# A minibinder for a bacterial 2Fe-2S iron-sulfur cluster-binding protein

The target is a bacterial 2Fe-2S iron-sulfur cluster-binding protein, or possibly one domain of it.

Target sequence: MNADLANQTLGGKVQFEKSGLEASSEGDASLLEIAEASGLTPRHGCRMGICHQCSCRKTSGTVMNRLTGNTSGPGDESIQLCISIPHGPVAIDV

Starting binder sequence: SSPEDDRLERDFRVALRIARELVEENGRGSELARRIFRLMVRTFGRVERVRGGIEEFRRMIES

Predicted starting complex, target first:
Amino acid sequence: MNADLANQTLGGKVQFEKSGLEASSEGDASLLEIAEASGLTPRHGCRMGICHQCSCRKTSGTVMNRLTGNTSGPGDESIQLCISIPHGPVAIDV
Amino acid sequence: SSPEDDRLERDFRVALRIARELVEENGRGSELARRIFRLMVRTFGRVERVRGGIEEFRRMIES
Repeated sequence: MNADLANQTLGGKVQFEKSGLEASSEGDASLLEIAEASGLTPRHGCRMGICHQCSCRKTSGTVMNRLTGNTSGPGDESIQLCISIPHGPVAIDV
Repeated sequence: SSPEDDRLERDFRVALRIARELVEENGRGSELARRIFRLMVRTFGRVERVRGGIEEFRRMIES
């Protein structure tokens, strides 16, 4: 398994559904970092997924979990903004 | 310092405290401790002012 393959498709268009904002990332920035760059201030704490204060709802799209390396499914689920990296287009309830 | 680095430094203090607690509960040599360390470096490693704390955590989990 090659880390380059995991990084080749990271990033994507991010729809922030509650705020109505849209952003784009071409790197391995987390959803929290992308939201902050867009001027949003989501709740968070440790930025490492260990305090669980950055949980939100992903309504569609795929994210990679920075702590585990695992990729989410493409649908509606709870995720942690601070360790979730867009893997293609995503929509989140922020 | 940059505003981004200031935010990261504040959050690091929270992260380090919780990380130490988790490691004490789960074992210093545990796989969880190693994963926490790798994420700590990835998340905060660019911020020079916290690198000493990161190194202290590394020594804690490897001792």

All structures and binding effects described here are predicted by computation, not measured in a laboratory.

1. As a result of two binder substitutions, D to N at position 11 and M to L at position 40, predicted affinity decreases. The sites lie in helices 1 and 2, respectively. Neither the mutant nor its parent, the starting design, can be placed reliably on the target, so contacts cannot explain the loss.

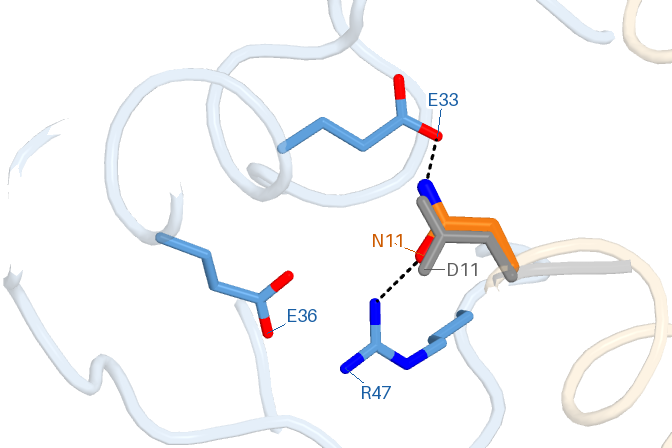
D to N at position 11 near target E33, E36 and R47, with the parent overlaid on the mutant's pose (old side chain gray, new orange, target residues blue). Dashes in these pictures mark polar contacts in a single prediction; the discussion ignores those that don't recur across predictions.

2. The mutant with F to V at position 44, in helix 2, loses predicted affinity. Valine offers less nonpolar surface and suits a helix less well, but with both binding modes uncertain, the cause remains open.

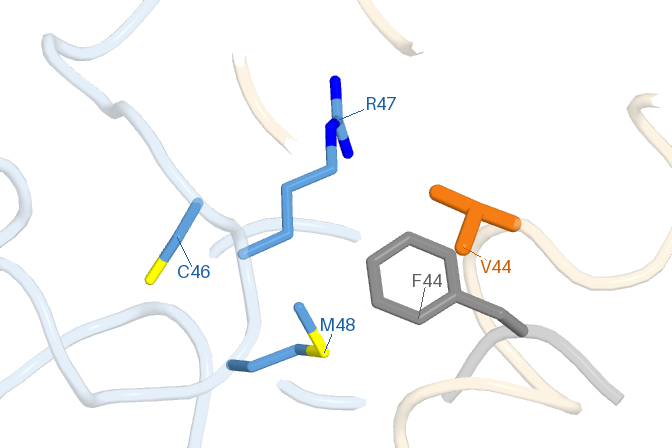
F to V at position 44, with target C46, R47 and M48.

3. Given I to D at position 36, binding is expected to diminish. A charge replaces a hydrophobic side chain in helix 2, which would be costly if buried, although there is no dependable geometry to confirm this.

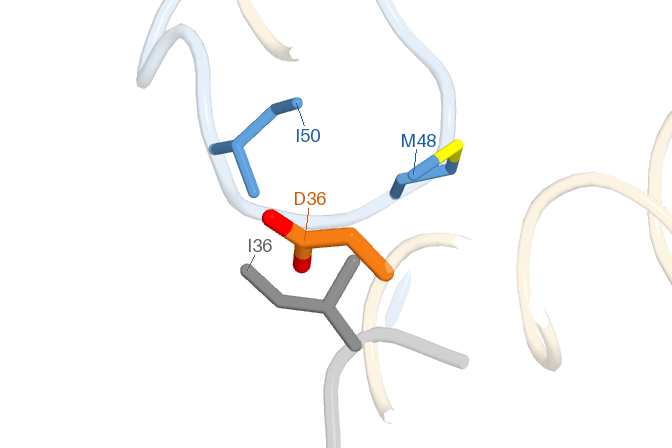
I to D at position 36, with target M48 and I50.

4. The computed outcome of F to S at position 44 is a loss of binding. The placement is again unresolved. Since both valine and serine fall short, the site may prefer a large or aromatic side chain.

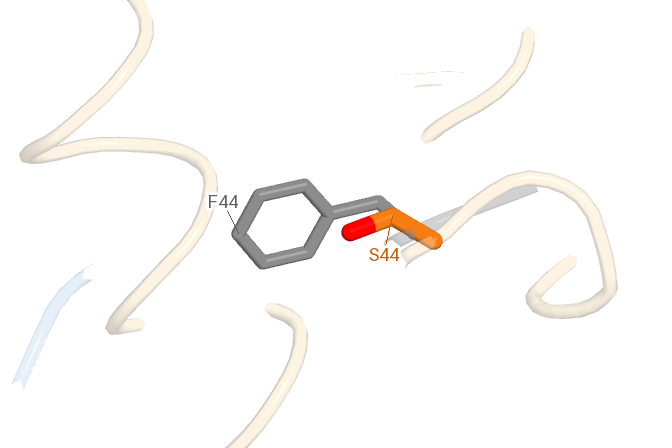
F to S at position 44, with the parent overlaid on the mutant's pose and no target residue near enough to draw.

5. After R to E at position 42, predicted affinity roughly holds. The new glutamate in helix 2 only grazes target R66, apparently gaining little from the opposite charge. The starting design remains the parent.

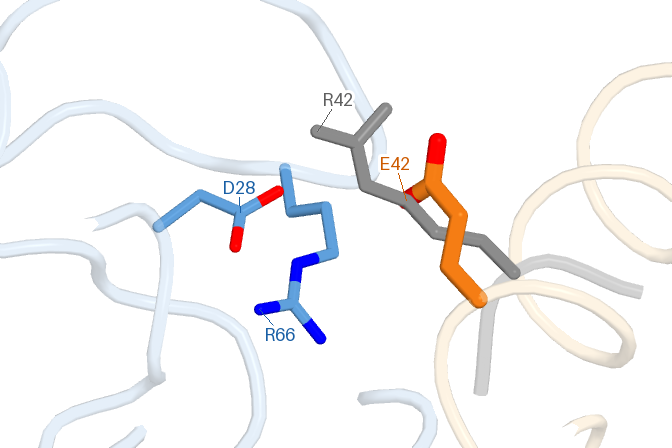
R to E at position 42, with target D28 and R66.

6. The mutant with V to L at position 14 gains predicted affinity and becomes the parent. The binder now has a defined placement, with L14 in helix 1 resting against target loop residues G45, C46 and C51. Leucine's longer reach and greater helix propensity may both help.

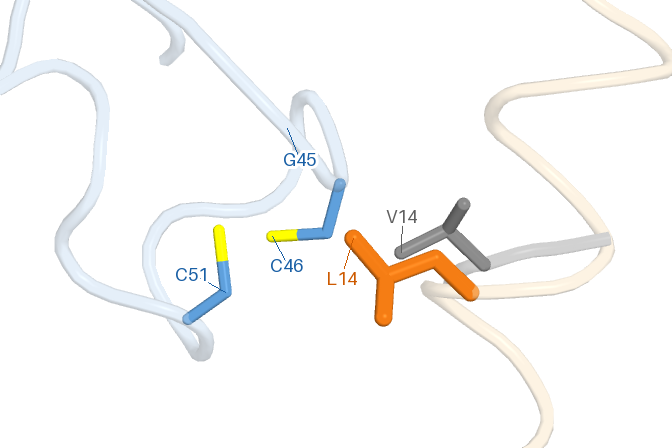
V to L at position 14, with target G45, C46 and C51.

7. Given L to I at position 39 and T to N at position 43, both in helix 2, binding is expected to improve greatly. I39 keeps leucine's contacts with target M48, R66 and L67. Where T43 leaned on target R47, N43 hydrogen-bonds to its backbone, a plausible fit because loops often expose unpaired peptide groups. Binder A15 also gains contact with target M48, and binder I36 with target I50 and L67, while L14 leaves target C46. Neither substitution can be credited alone, and both are carried forward.

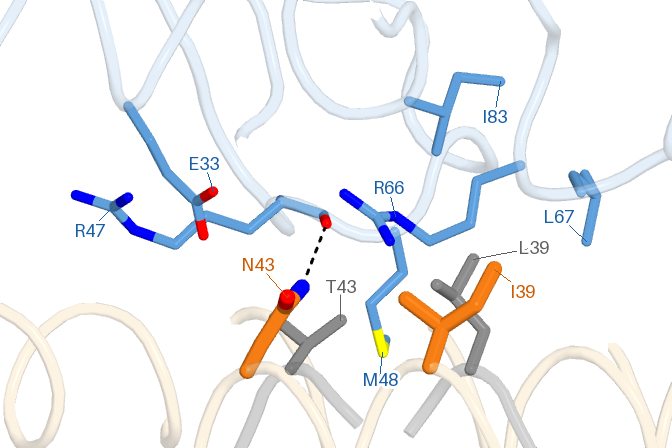
L to I at position 39 and T to N at position 43, with target residues including R47, M48, R66 and L67.

8. The modelled outcome of L to M at position 32 and R to M at position 42 is a large loss of binding. In the parent's helix 2, L32 only brushes target L67, whereas R42 forms salt bridges with target D28 and E33 and a hydrogen bond to the D28 backbone. Losing that network is a likely cause, but the substitutions are not separated and the mutant cannot be placed reliably.

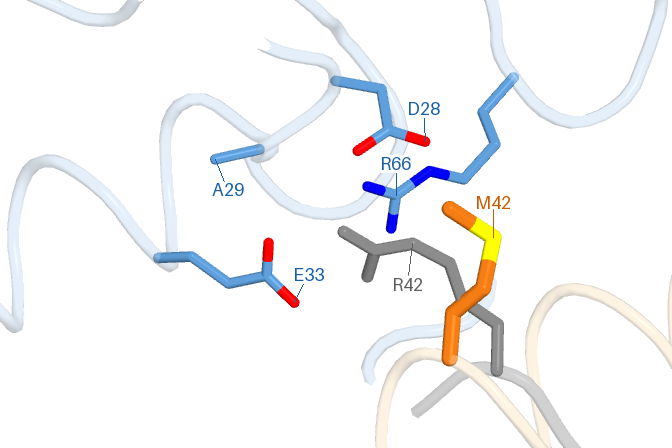
R to M at position 42, with target D28, A29, E33 and R66.

9. As a result of I to L at position 18, predicted affinity increases, and this mutant becomes the parent. Both isomers reach from helix 1 to target I50 and C51, but binder L14 now regains target C46. Moving the side-chain branch away from the backbone may let the helix settle better against the loop.

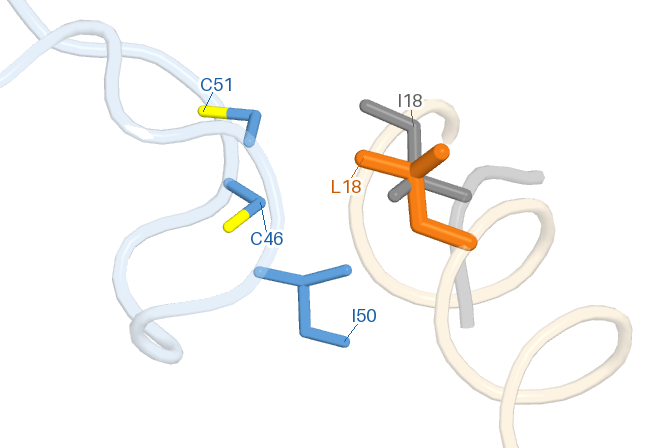
I to L at position 18, with target C46, I50 and C51.

10. The mutant with R to D at position 42 loses much predicted affinity. Aspartate replaces an unfavorable proximity to the positive target R66 with a salt bridge, but gives up the bonds to target D28 and E33. The acidic pair appears to matter more. Glutamate was perhaps tolerated in mutant 5 because that parent had no settled network to lose.

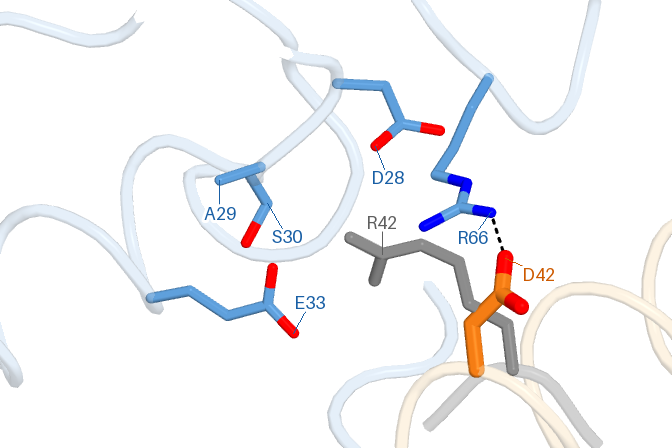
R to D at position 42, with target D28, A29, S30, E33 and R66.

11. Given D to E at position 11, weaker binding is expected. Glutamate preserves the hydrogen bond to target H44 and the salt bridge with target R47, but no longer nestles against R47. The shorter acid seems to combine charge pairing with a closer fit.

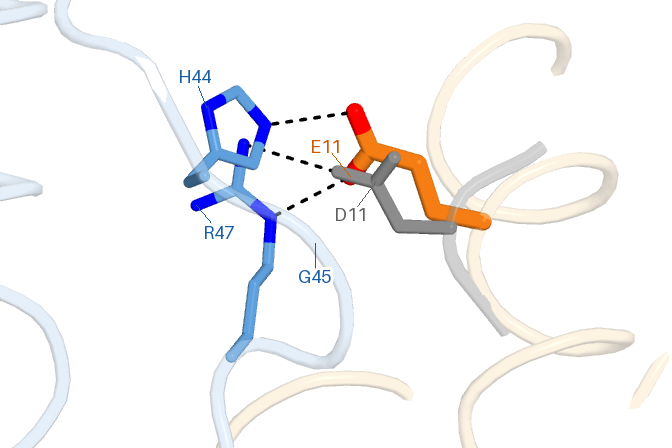
D to E at position 11, with target H44, G45 and R47.

12. The predicted outcome of L to Q at position 14 and R to Y at position 42 is much poorer engagement of the target. Polar Q14 merely skims target G45 and C46, where leucine sat closely, and binder D11 loses its packing against target R47. Y42 hydrogen-bonds to target E33 but cannot replace the salt bridges. Either substitution could be responsible.

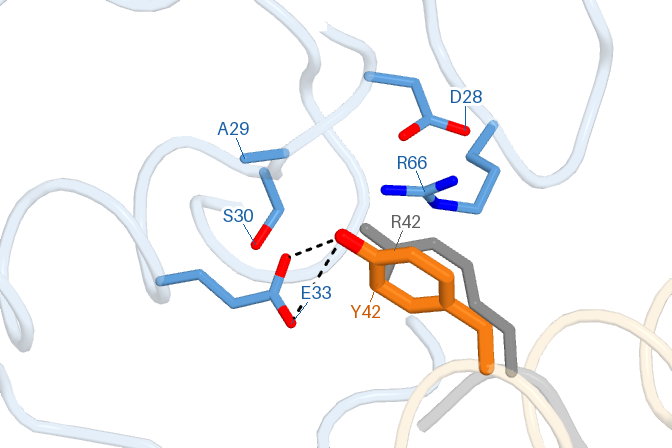
R to Y at position 42, with target D28, A29, S30, E33 and R66.

13. Following L to Q at position 18 and L to I at position 22, both in helix 1, computed affinity decreases. Residue 18 still meets target I50 and C51, and residue 22 still meets I50, so the contacts do not explain the loss. Placing an amide on this nonpolar patch is one possible cost.

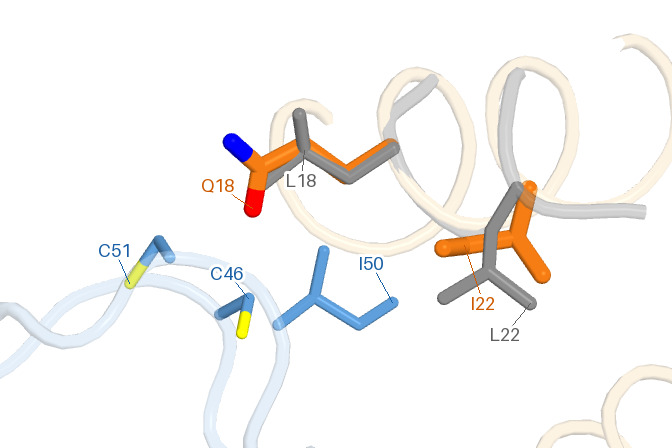
L to Q at position 18 and L to I at position 22, with target C46, I50 and C51.

14. The mutant with I to S at position 39 suffers a large drop in predicted affinity. Isoleucine lies against target M48, R66 and L67, whereas serine makes only glancing contact with R47 and M48. Binder I36 also loses target L67, although N43 gains packing against target R47. Serine is probably too small and polar to fill the site.

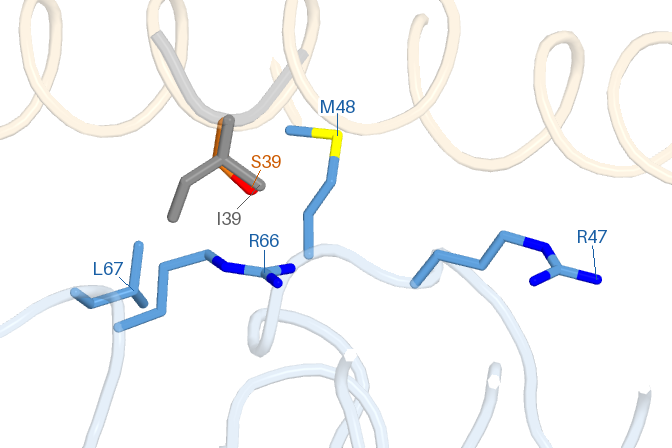
I to S at position 39, with target R47, M48, R66 and L67.

15. Given L to P at position 18, binding is expected to diminish sharply. Proline loses target C51 and scarcely reaches I50. Binder L14 also comes away from target G45 and C46, and A15 from target M48. This spread suggests a distorted helix, since proline lacks the backbone NH needed for helical hydrogen bonding.

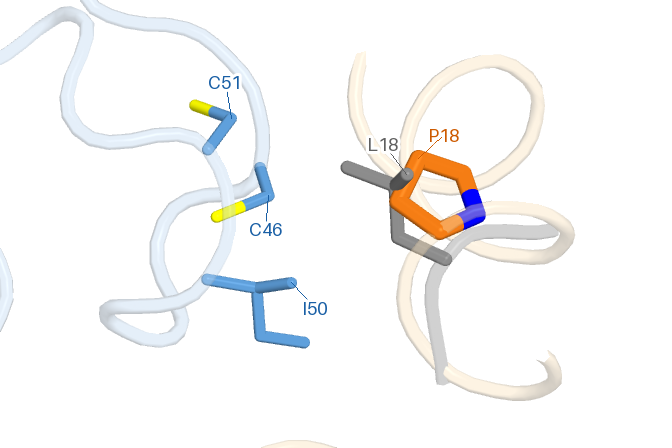
L to P at position 18, with target C46, I50 and C51.

16. The computed outcome of R to H at position 35 and R to I at position 42 is a large loss of binding. In helix 2, H35 retains arginine's packing and backbone hydrogen bond with target L67. I42 still contacts target R66 but abandons D28 and E33. Binder A15 and I36 lose nonpolar contacts, while N43 gains a hydrogen bond to target R66. Mutant 10 makes position 42 the likelier cause, without excluding position 35.

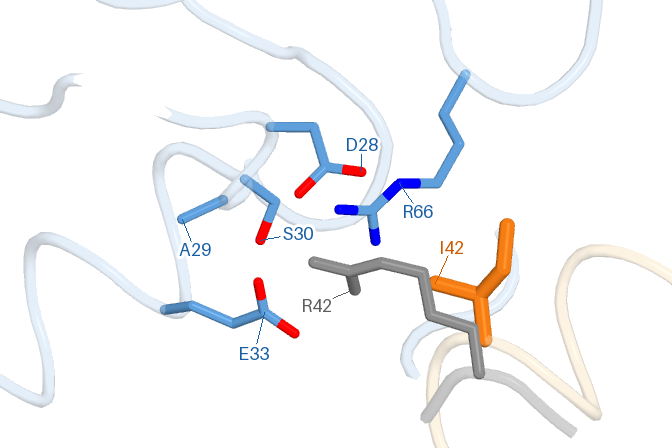
R to I at position 42, with target D28, A29, S30, E33 and R66.

17. As a result of D to E at position 11 and A to L at position 19, predicted affinity falls steeply. E11 behaves as in mutant 11, whose loss was smaller, implicating L19 in helix 1. Alanine lightly touches target M48 and I50, and leucine grazes only I50. Binder L8 and F44 lose target R47, and L14 loses target C46, suggesting that the extra bulk shifts the helices.

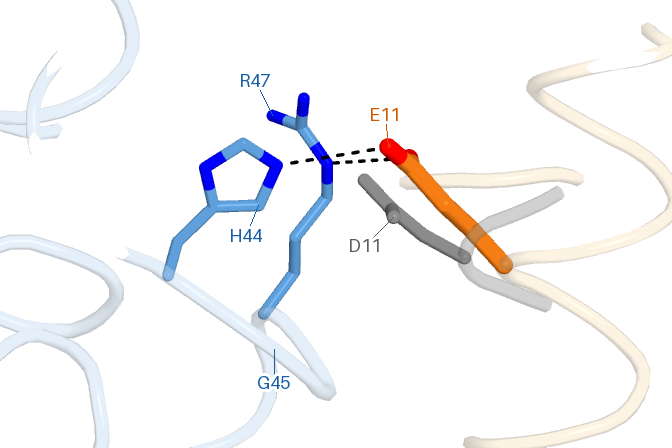
D to E at position 11, with target H44, G45 and R47.

The best design is mutant 9, predicted to bind far better than the start and with a confidently modelled interface. It carries V to L at position 14, I to L at position 18, L to I at position 39 and T to N at position 43.

Final binder sequence: SSPEDDRLERDFRLALRLARELVEENGRGSELARRIFRIMVRNFGRVERVRGGIEEFRRMIES

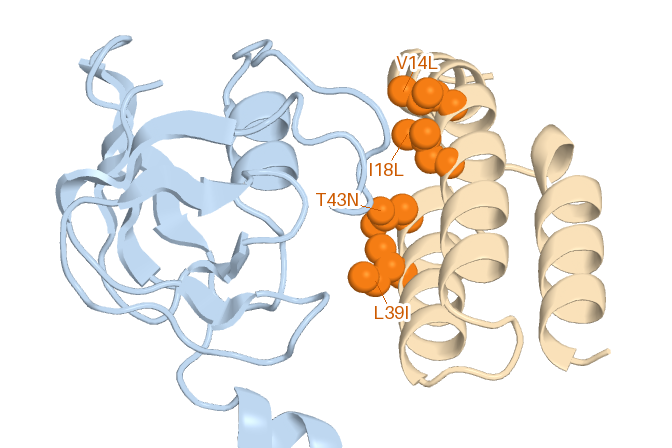
The final complex, with the target pale blue, the binder pale orange and side chains that differ from the start as orange spheres.

The predictions favor a binder that covers the target's loops with closely fitted nonpolar side chains. On helix 1, leucines at 14, 18 and 22 and alanine at 15 together cover target G45, C46, M48, I50 and C51. On helix 2, isoleucines at 36 and 39 span target M48 and L67, supported by binder L32, M40 and a large aromatic residue at 44.

Around this core, they favor a short acid at 11 for target H44 and R47, asparagine at 43 for the R47 backbone, a hydrogen-bonding residue at 35 for the target L67 backbone, and especially arginine at 42 for target D28 and E33. They disfavor polar residues in the core, proline within helix 1, added bulk at 19, a longer acid at 11, and loss of the positive charge at 42 once the interface has formed.